# Designing a nanobody against a T9SS type A sorting domain

A surface of β-strands and loops that mixes aromatic and aliphatic side chains with acids and lysines poses a double problem: a binder must cover the greasy parts without stranding polar groups away from water. The target here was such a surface on a bacterial T9SS type A sorting domain-containing protein, possibly one domain of a longer chain.

Target sequence: MPTEYKLEQNYPNPFNPSTIISYQLPKAGNVTLKVFDVLGREVATLVDEFRTAGSYEVEFNPASSIKNPASGIYFYQLKAGEFVETKKMLLLK

Starting nanobody: QVQLVESGGGLVQVGGSLRLSCVVSGSAFSLLLMGWYRQAPGKRREMVADIWLLGNGNYAGSVKGRFTISRDNAKKTSYLQMNNVKPEDTGVYYCRLLDVDDYWGQGTQVTVSS

The predicted pose of the binder on its target:
């Protein structure tokens, strides 16, 4: 059982065509995990629901959310209660 | 080399205001996401606010409505306006630039006294 919030670096990184984003929740609550492009536009929502305490993995495949996704940097942000963290990932087609 | 320099920290009374500044020097790629984090003794560093190059600010719930993040792209500077400060706002405030690389400042102390 996790004792703290954590947002992990995605793996693989760089990635093609998809990657796994892992995170930890020490207590239950509403969670969002969103992906942004280099202009700060939200391009995907990977998680937007209530989650119990635990460790989680979610797959991001840009083609599922973005028409003709470009190679380049994307950002992912986890919000869970007061915890907010943002990391970057690199798509190399 | 990119460097981030915070200023504006210090002692402030409960209910008062303080403005923090962070200047980016060197050749950052795009100044894409600028942010402010804070760390109180014995606690993990937490996000306070961030602001995308082309977006509005995002805020931690504990500061929403009291703090405002802004940026001046010509001066490569981000600002954190802290209003109606509370004792729990005490901590070291760090500037962050998340671009092609992840840069952090060395921090500036904010102490809220009654």
């Amino acid at each position: 059982m996790p004792t703290e919030y954590k947002l992990e670096q995605n793996y693989p990184n760089p990635f093609n065509p998809s990657t796994i984003i892992s995170y930890q929740l020490p207590k239950a609550g509403n969670v969002t995990l969103k992906v942004f492009d280099v202009l700060g536009r939200e391009v995907a929502t990977l998680v937007d629901e209530f989650r119990t305490a635990g460790s989680y993995e979610v797959e991001f495949n840009p083609a599922s959310s973005i028409k003709n996704p470009a190679s380049g940097i994307y950002f992912y942000q986890l919000k869970a209660g007061e915890f907010v963290e943002t990391k970057k990932m690199l798509l190399l087609k | 080399q990119v460097q981030l320099v915070e200023s504006g920290g210090g002692l402030v009374q409960v209910g008062g205001s303080l403005r923090l500044s962070c200047v980016v020097s060197g050749s950052a790629f795009s100044l894409l996401l600028m942010g402010w984090y804070r760390q109180a003794p014995g606690k993990r560093r937490e996000m306070v606010a961030d602001i995308w190059l082309l977006g509005n600010g995002n805020y931690a719930g504990s500061v929403k409505g009291r703090f405002t993040i802004s940026r001046d792209n010509a001066k490569k500077t981000s600002y954190l306006q802290m209003n109606n400060v509370k004792p729990e706002d005490t901590g070291v405030y760090y500037c962050r630039l998340l671009d092609v690389d992840d840069y952090w400042g060395q921090g500036t102390q904010v102490t809220v006294s009654s």

Every structure and every effect on binding below was computed by a predictive model, not measured. Residues are numbered sequentially along each chain, not by an antibody scheme. The starting nanobody, which the model could not place reliably on the target, was the first running best.

## 1. D50N/W52L/L98N

The triple swap D50N/W52L/L98N was predicted to bind worse than the start. It removed a charge and an aromatic ring from CDR2 and made a CDR3 leucine polar. Neither design had a dependable pose, so no contact could explain the difference.

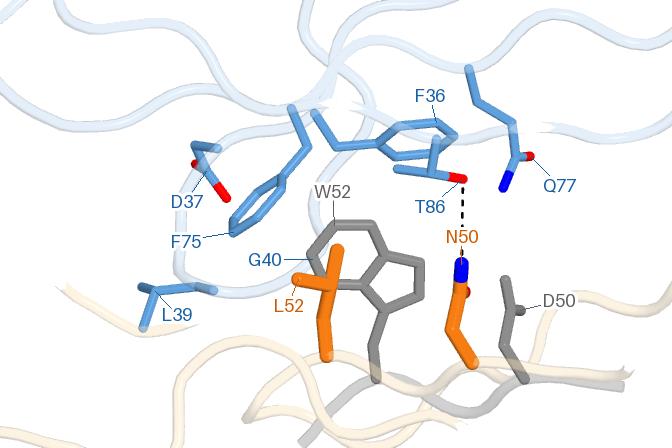
W52L and D50N near target F36, L39, G40, F75, Q77 and T86, with old side chains in gray, new ones in orange and target residues in blue. Throughout, dashed lines are the polar contacts of just the one model drawn; the discussion ignores those that don't recur across predictions.

## 2. W52F/L54S/V100D

W52F/L54S/V100D came out far ahead in the prediction and became the running best. A defined interface appeared. In CDR2, F52 rested against target F36, G40 and F75, and S54 hydrogen-bonded to the backbone of target L39. In CDR3, D100 made a backbone hydrogen bond to target K88.

Phenylalanine may fit this aromatic patch more easily than the bulkier tryptophan, and serine offers a hydroxyl that leucine lacks. The swaps arrived together, however, so none could be credited alone.

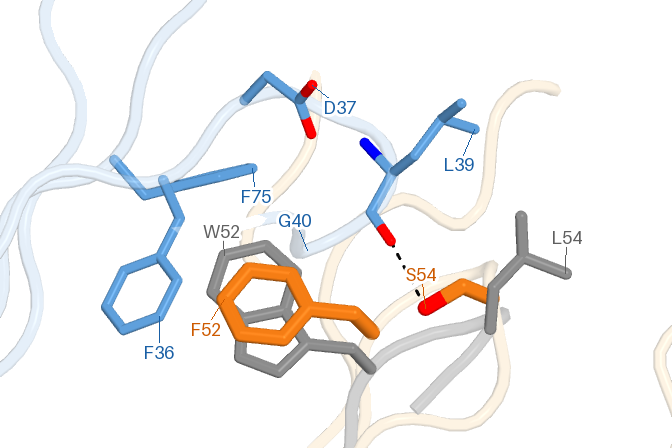
W52F and L54S with target F36, D37, L39, G40 and F75.

## 3. F52P/L53P/L98V

F52P/L53P/L98V was predicted to bind far worse, and the model no longer settled on a pose. F52 had covered the aromatic patch, L53 had grazed target V38 and L39, and L98 had lain across target F75, T86, K87 and K88. Consecutive prolines probably distorted CDR2 besides removing its ring, while valine shortened the reach of CDR3.

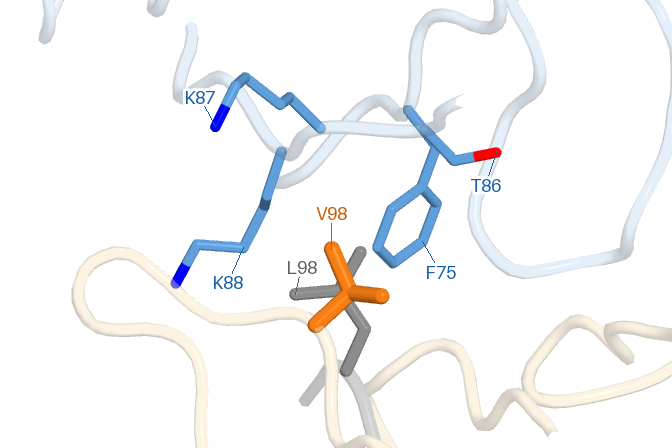
L98V with target F75, T86, K87 and K88.

## 4. L33R/F52R/D100R

L33R/F52R/D100R was predicted to be strongly deleterious, leaving no trustworthy pose. L33 in CDR1 had leaned on target F75 and T86, and F52 had shared F75. Arginines there would bring charge onto a largely nonpolar surface, and R100 would put another positive charge near target K88. Any of these could have contributed.

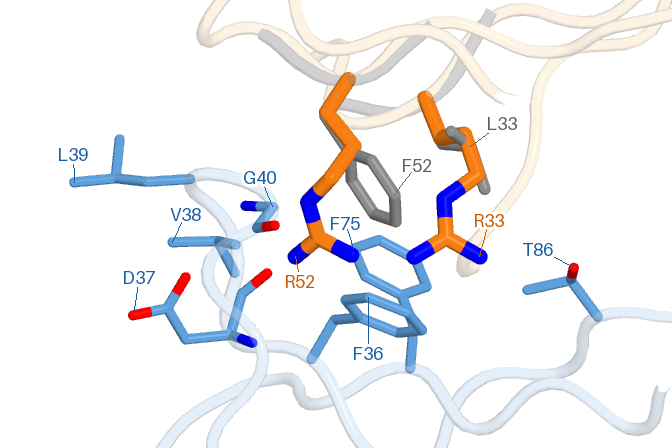
F52R and L33R, laid onto the earlier design's pose, with target F36, V38, L39, G40, F75 and T86.

## 5. F52S

F52S fell far behind in the prediction. This swap alone was enough to unsettle the pose, which isolated the importance of the binder's F52. A small hydroxyl side chain presumably could not replace the ring's cover of target F36, G40 and F75.

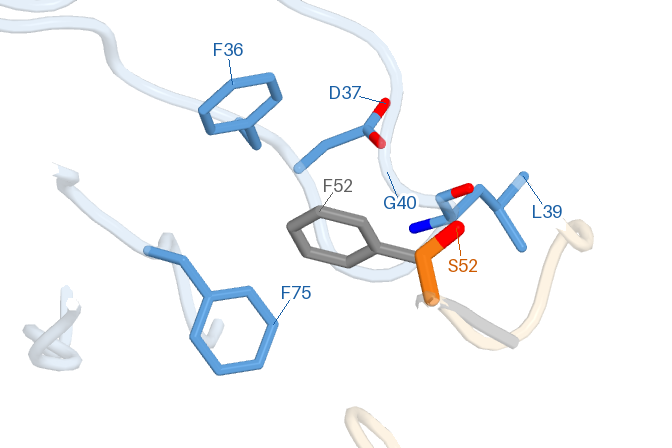
F52S, laid onto the earlier design's pose, with target F36, D37, L39, G40 and F75.

## 6. L32E/D50Q/S54D

L32E/D50Q/S54D was predicted to bind worse. In CDR1, L32 had touched target V38, I73 and F75, whereas E32 kept only F75. D54 still met target L39 but lost the hydrogen bond to its backbone, and the binder's E46 came close to the like-charged target E82.

Q50 gained a hydrogen bond to target T86, and the binder's D99 a backbone one to K88. These apparently did not make up for placing acids beside hydrophobic residues.

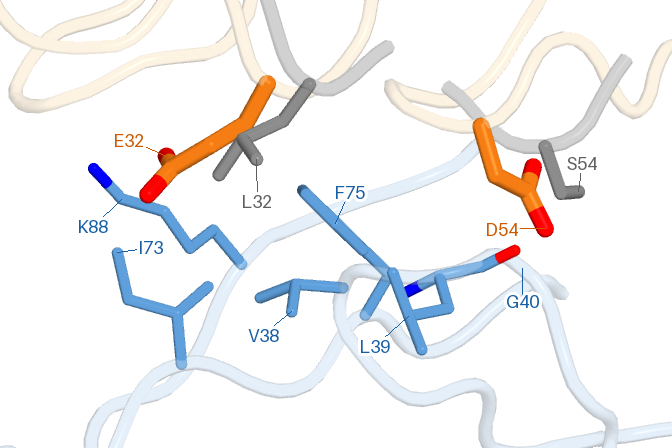
L32E and S54D with target V38, L39, G40, I73, F75 and K88.

## 7. N56H

The CDR2 swap N56H was predicted to be neutral and was not kept. Asparagine had hydrogen-bonded to the backbone of target G40, which histidine only brushed. That bond seemed to be worth little, perhaps because water can satisfy the same groups.

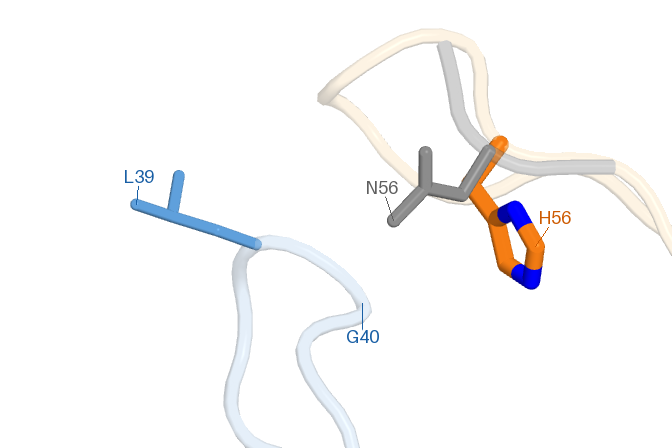
N56H with target L39 and G40.

## 8. D101S

D101S left predicted binding about the same, so the running best stood. Both side chains at this CDR3 position made only glancing contact with target K88, suggesting that the acid had not been a significant partner for the lysine. A new backbone hydrogen bond between the binder's S62 and target E82 brought no evident benefit.

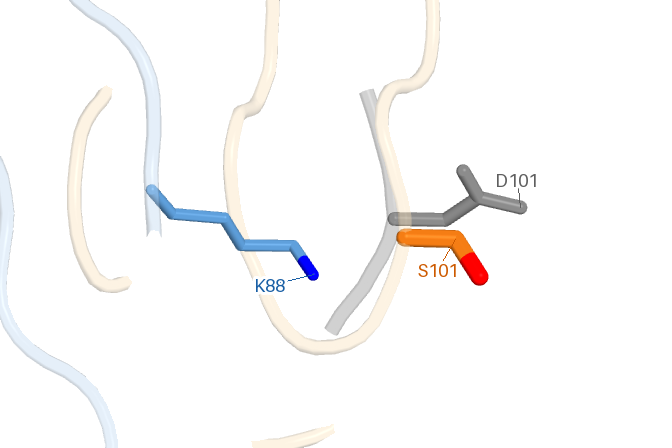
D101S with target K88.

## 9. D100E

D100E came out level in the prediction and was set aside. The longer acid kept the backbone hydrogen bond to target K88, as might be expected of a bond that does not rely on side-chain length.

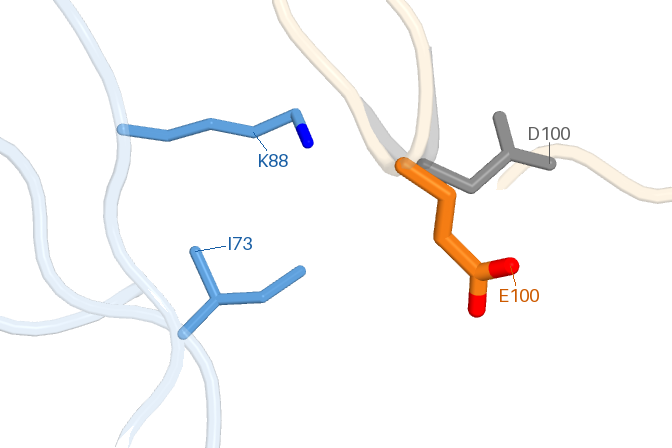
D100E with target I73 and K88.

## 10. L33I

L33I was predicted to bind far worse. Isoleucine stayed on target F75 but lost leucine's contact with T86, while the binder's D99 gained a backbone hydrogen bond to K88. Since the two side chains are isomers, shape was the likely cause: isoleucine branches next to the backbone and may fit poorly here. The modest change in contacts did not fully explain so large a drop.

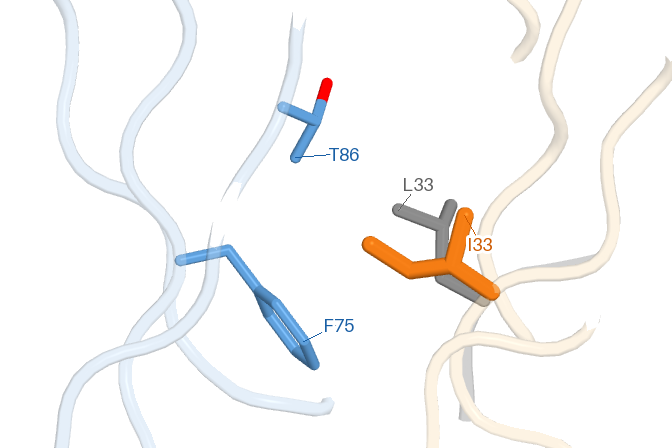
L33I with target F75 and T86.

## 11. L32F/L98D

L32F/L98D was neutral in the prediction and was not carried forward. F32 preserved leucine's contacts with target V38, I73 and F75. D98 still touched target F75 and K88 and formed a salt bridge with the lysine, but gave up T86 and K87.

Elsewhere, the binder's R96 lost its hydrogen bond to the backbone of target T86, while its G61 and D99 gained backbone bonds to E82 and K88, respectively. Polar gains may have balanced the losses, though either swap could have masked the other.

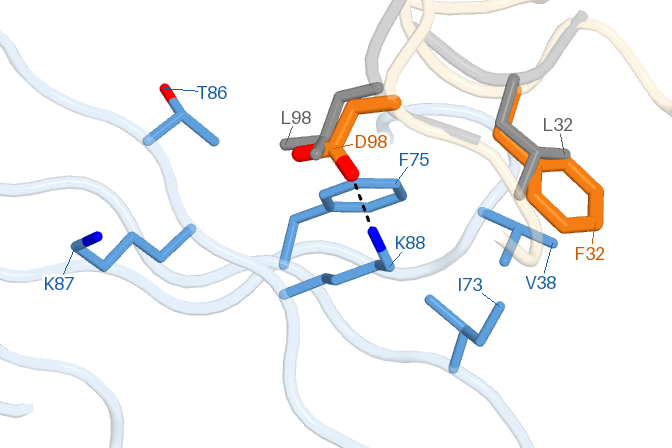
L98D and L32F with target V38, I73, F75, T86, K87 and K88.

## 12. D50T/N56Q

With D50T/N56Q, predicted binding hardly moved, and the running best was unchanged. T50 lost aspartate's faint contact with target Q77 and T86. Q56 kept the hydrogen bond to the backbone of target G40 and lay closer against it, and the binder's F52 reached L39. Both swapped positions appeared fairly tolerant.

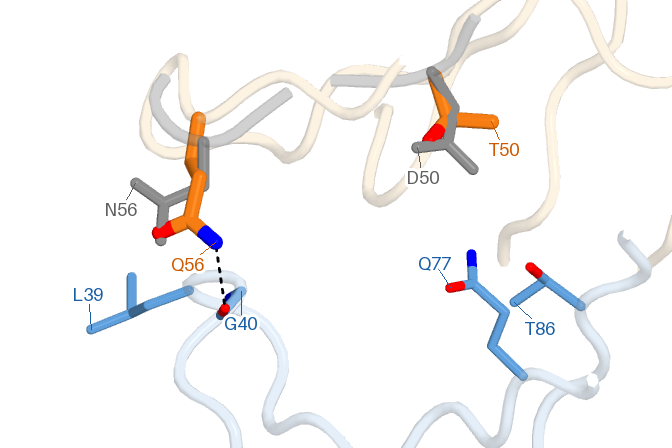
N56Q and D50T with target L39, G40, Q77 and T86.

## 13. N58G

N58G was predicted to be beneficial and became the running best. This CDR2 asparagine had only skimmed target Q77 and K79, and glycine made no lasting contact. The gains lay nearby: the binder's D50 hydrogen-bonded to Q77, and F52 extended onto L39. Removing the side chain, or freeing the backbone, may have let the loop seat better.

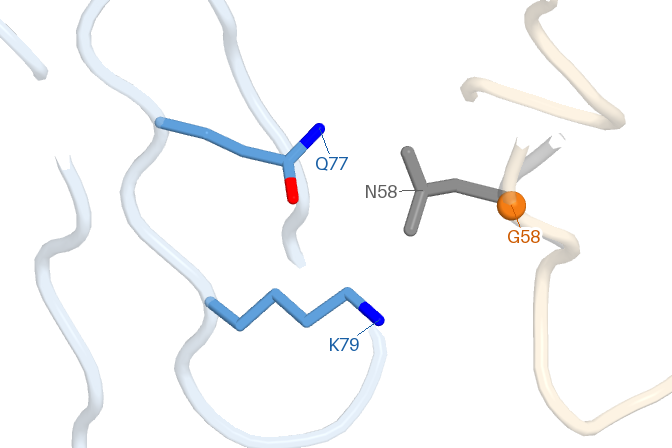
N58G with target Q77 and K79.

## 14. N56V/D99S

N56V/D99S was predicted to bind better, and both swaps were carried forward. V56 traded the hydrogen bond to target G40 for light contact with L39 and G40. S99, like the aspartate before it, only grazed target I73 and K88. The binder's F29 in CDR1 settled onto I73, while D50 lost its bond to Q77.

The design thus advanced despite shedding hydrogen bonds. Less polarity beside target L39 and I73 was a plausible reason, but the two swaps were not separated.

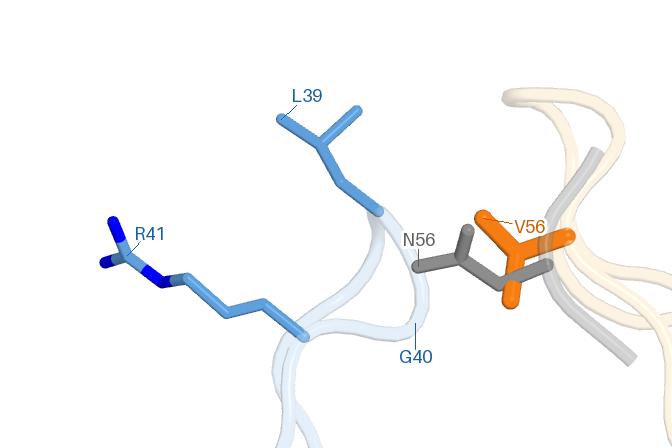
N56V with target L39, G40 and R41.

## 15. F29Q/L33S/F52P

F29Q/L33S/F52P came out far behind in the prediction, with no reliable pose. It removed F29 from target I73, L33 from F75 (by then its only steady partner), and F52 from F36, L39, G40 and F75. Losing so much hydrophobic cover probably explained the collapse. Earlier single swaps had shown positions 33 and 52 to be sensitive, but the share of F29Q remained unknown.

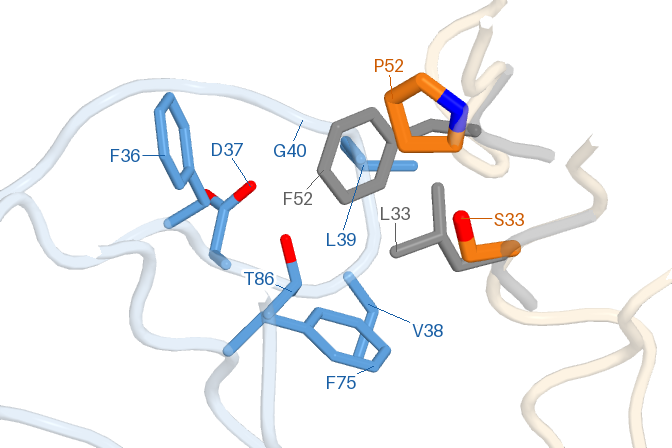
F52P and L33S, laid onto the earlier design's pose, with target F36, V38, L39, G40, F75 and T86.

## 16. L53I

L53I came out ahead in the prediction and became the running best. Leucine had been brushing target V38, and isoleucine lightly touched L39 as well. So small a difference explained little, though β-branching may have steadied CDR2 between F52 and S54. The same exchange had been costly in the prediction at position 33, a reminder that a conservative swap depends on its setting.

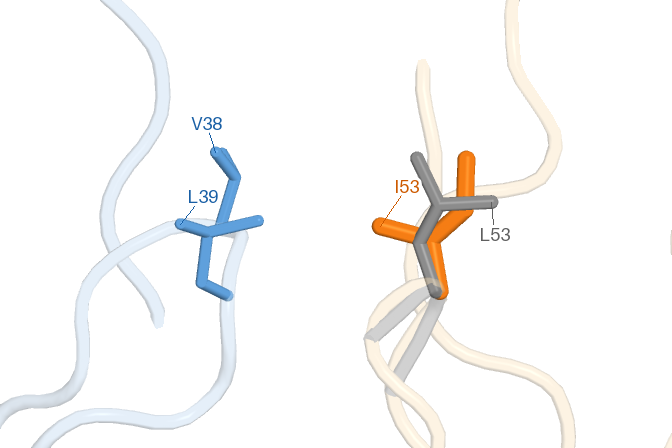
L53I with target V38 and L39.

## 17. L32Y/G57A

L32Y/G57A was predicted to bind about as well as the running best and was not adopted. Tyrosine kept the contacts with target V38, I73 and F75, as phenylalanine had, suggesting room for a ring but no clear reward. Position 57 in CDR2 stayed clear of the target with either residue.

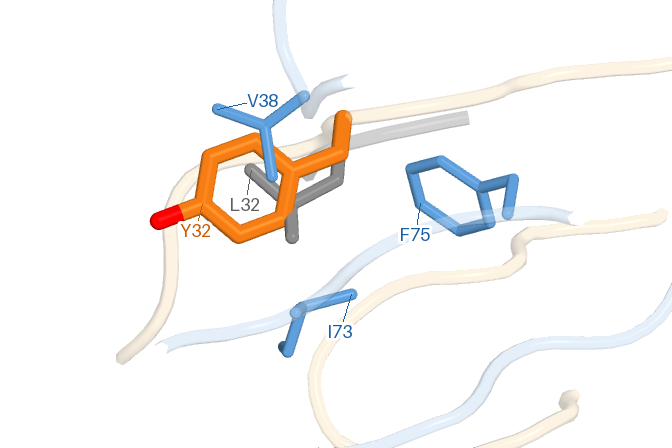
L32Y with target V38, I73 and F75.

## 18. A28V/L98M/S99D

A28V/L98M/S99D was predicted to be deleterious. Position 28 in CDR1 remained off the interface, M98 touched the same target residues as leucine (F75, T86, K87 and K88), and D99 still only skimmed I73 and K88. The contacts therefore did not explain the loss. Methionine's flexibility or the restored charge near I73 may have mattered, the latter in keeping with trial 14.

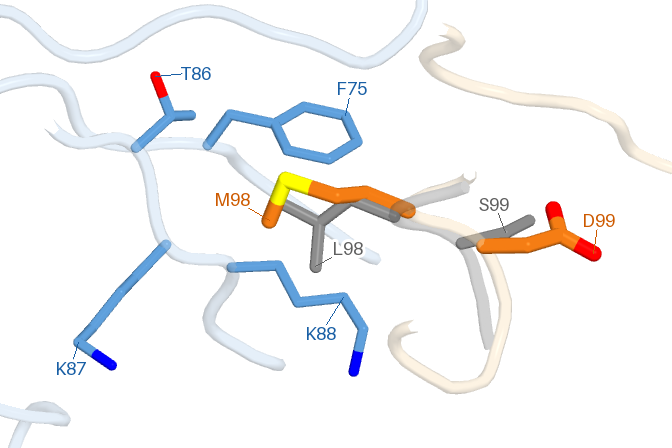
L98M and S99D with target F75, T86, K87 and K88.

## The final design and what the target wants

The best design overall came from trial 16 and carried W52F/L53I/L54S/N56V/N58G/D99S/V100D. It was predicted to bind far better than the start, with a confidently modelled interface.

Final nanobody: QVQLVESGGGLVQVGGSLRLSCVVSGSAFSLLLMGWYRQAPGKRREMVADIFISGVGGYAGSVKGRFTISRDNAKKTSYLQMNNVKPEDTGVYYCRLLSDDDYWGQGTQVTVSS

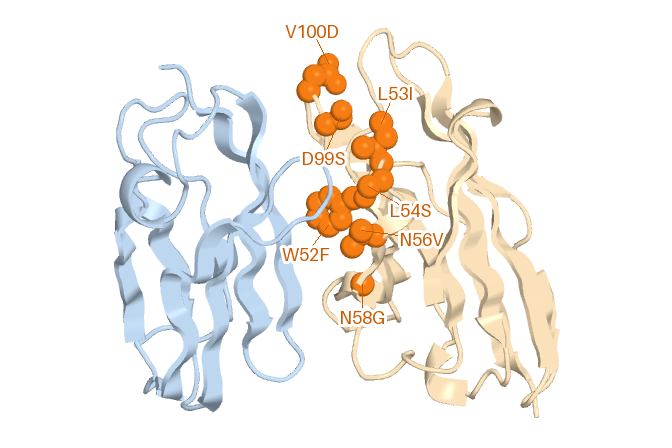
The whole final complex, with the target in pale blue, the binder in pale orange and side chains that differ from the start as orange spheres.

The predictions favored hydrophobic cover centered on target F75, where the binder's L32, L33, F52 and L98 converged. The clearest preferences were for phenylalanine at 52, which also covered target F36, L39 and G40, and for leucine at 33. Position 32, against target V38 and I73, accepted leucine or an aromatic ring. Leucine served at 98, although aspartate was tolerated alongside L32F.

Around this core, the favored design had S54 bonded to the backbone of target L39, a backbone bond from D100 to K88, and R96 both salt-bridged to target E85 and bonded to the T86 backbone. Framework residues R44 and M47 rested on target F83 and V84. At the margins, the predictions favored isoleucine at 53, glycine at 58, and valine at 56 together with serine at 99.

They disfavored serine at 52 and isoleucine at 33, as well as combinations that put prolines into CDR2 or charges at 32, 33 or 52. Extra hydrogen bonds were no guarantee of better predicted binding, which more consistently depended on well-fitted nonpolar side chains over the target's aromatic patch.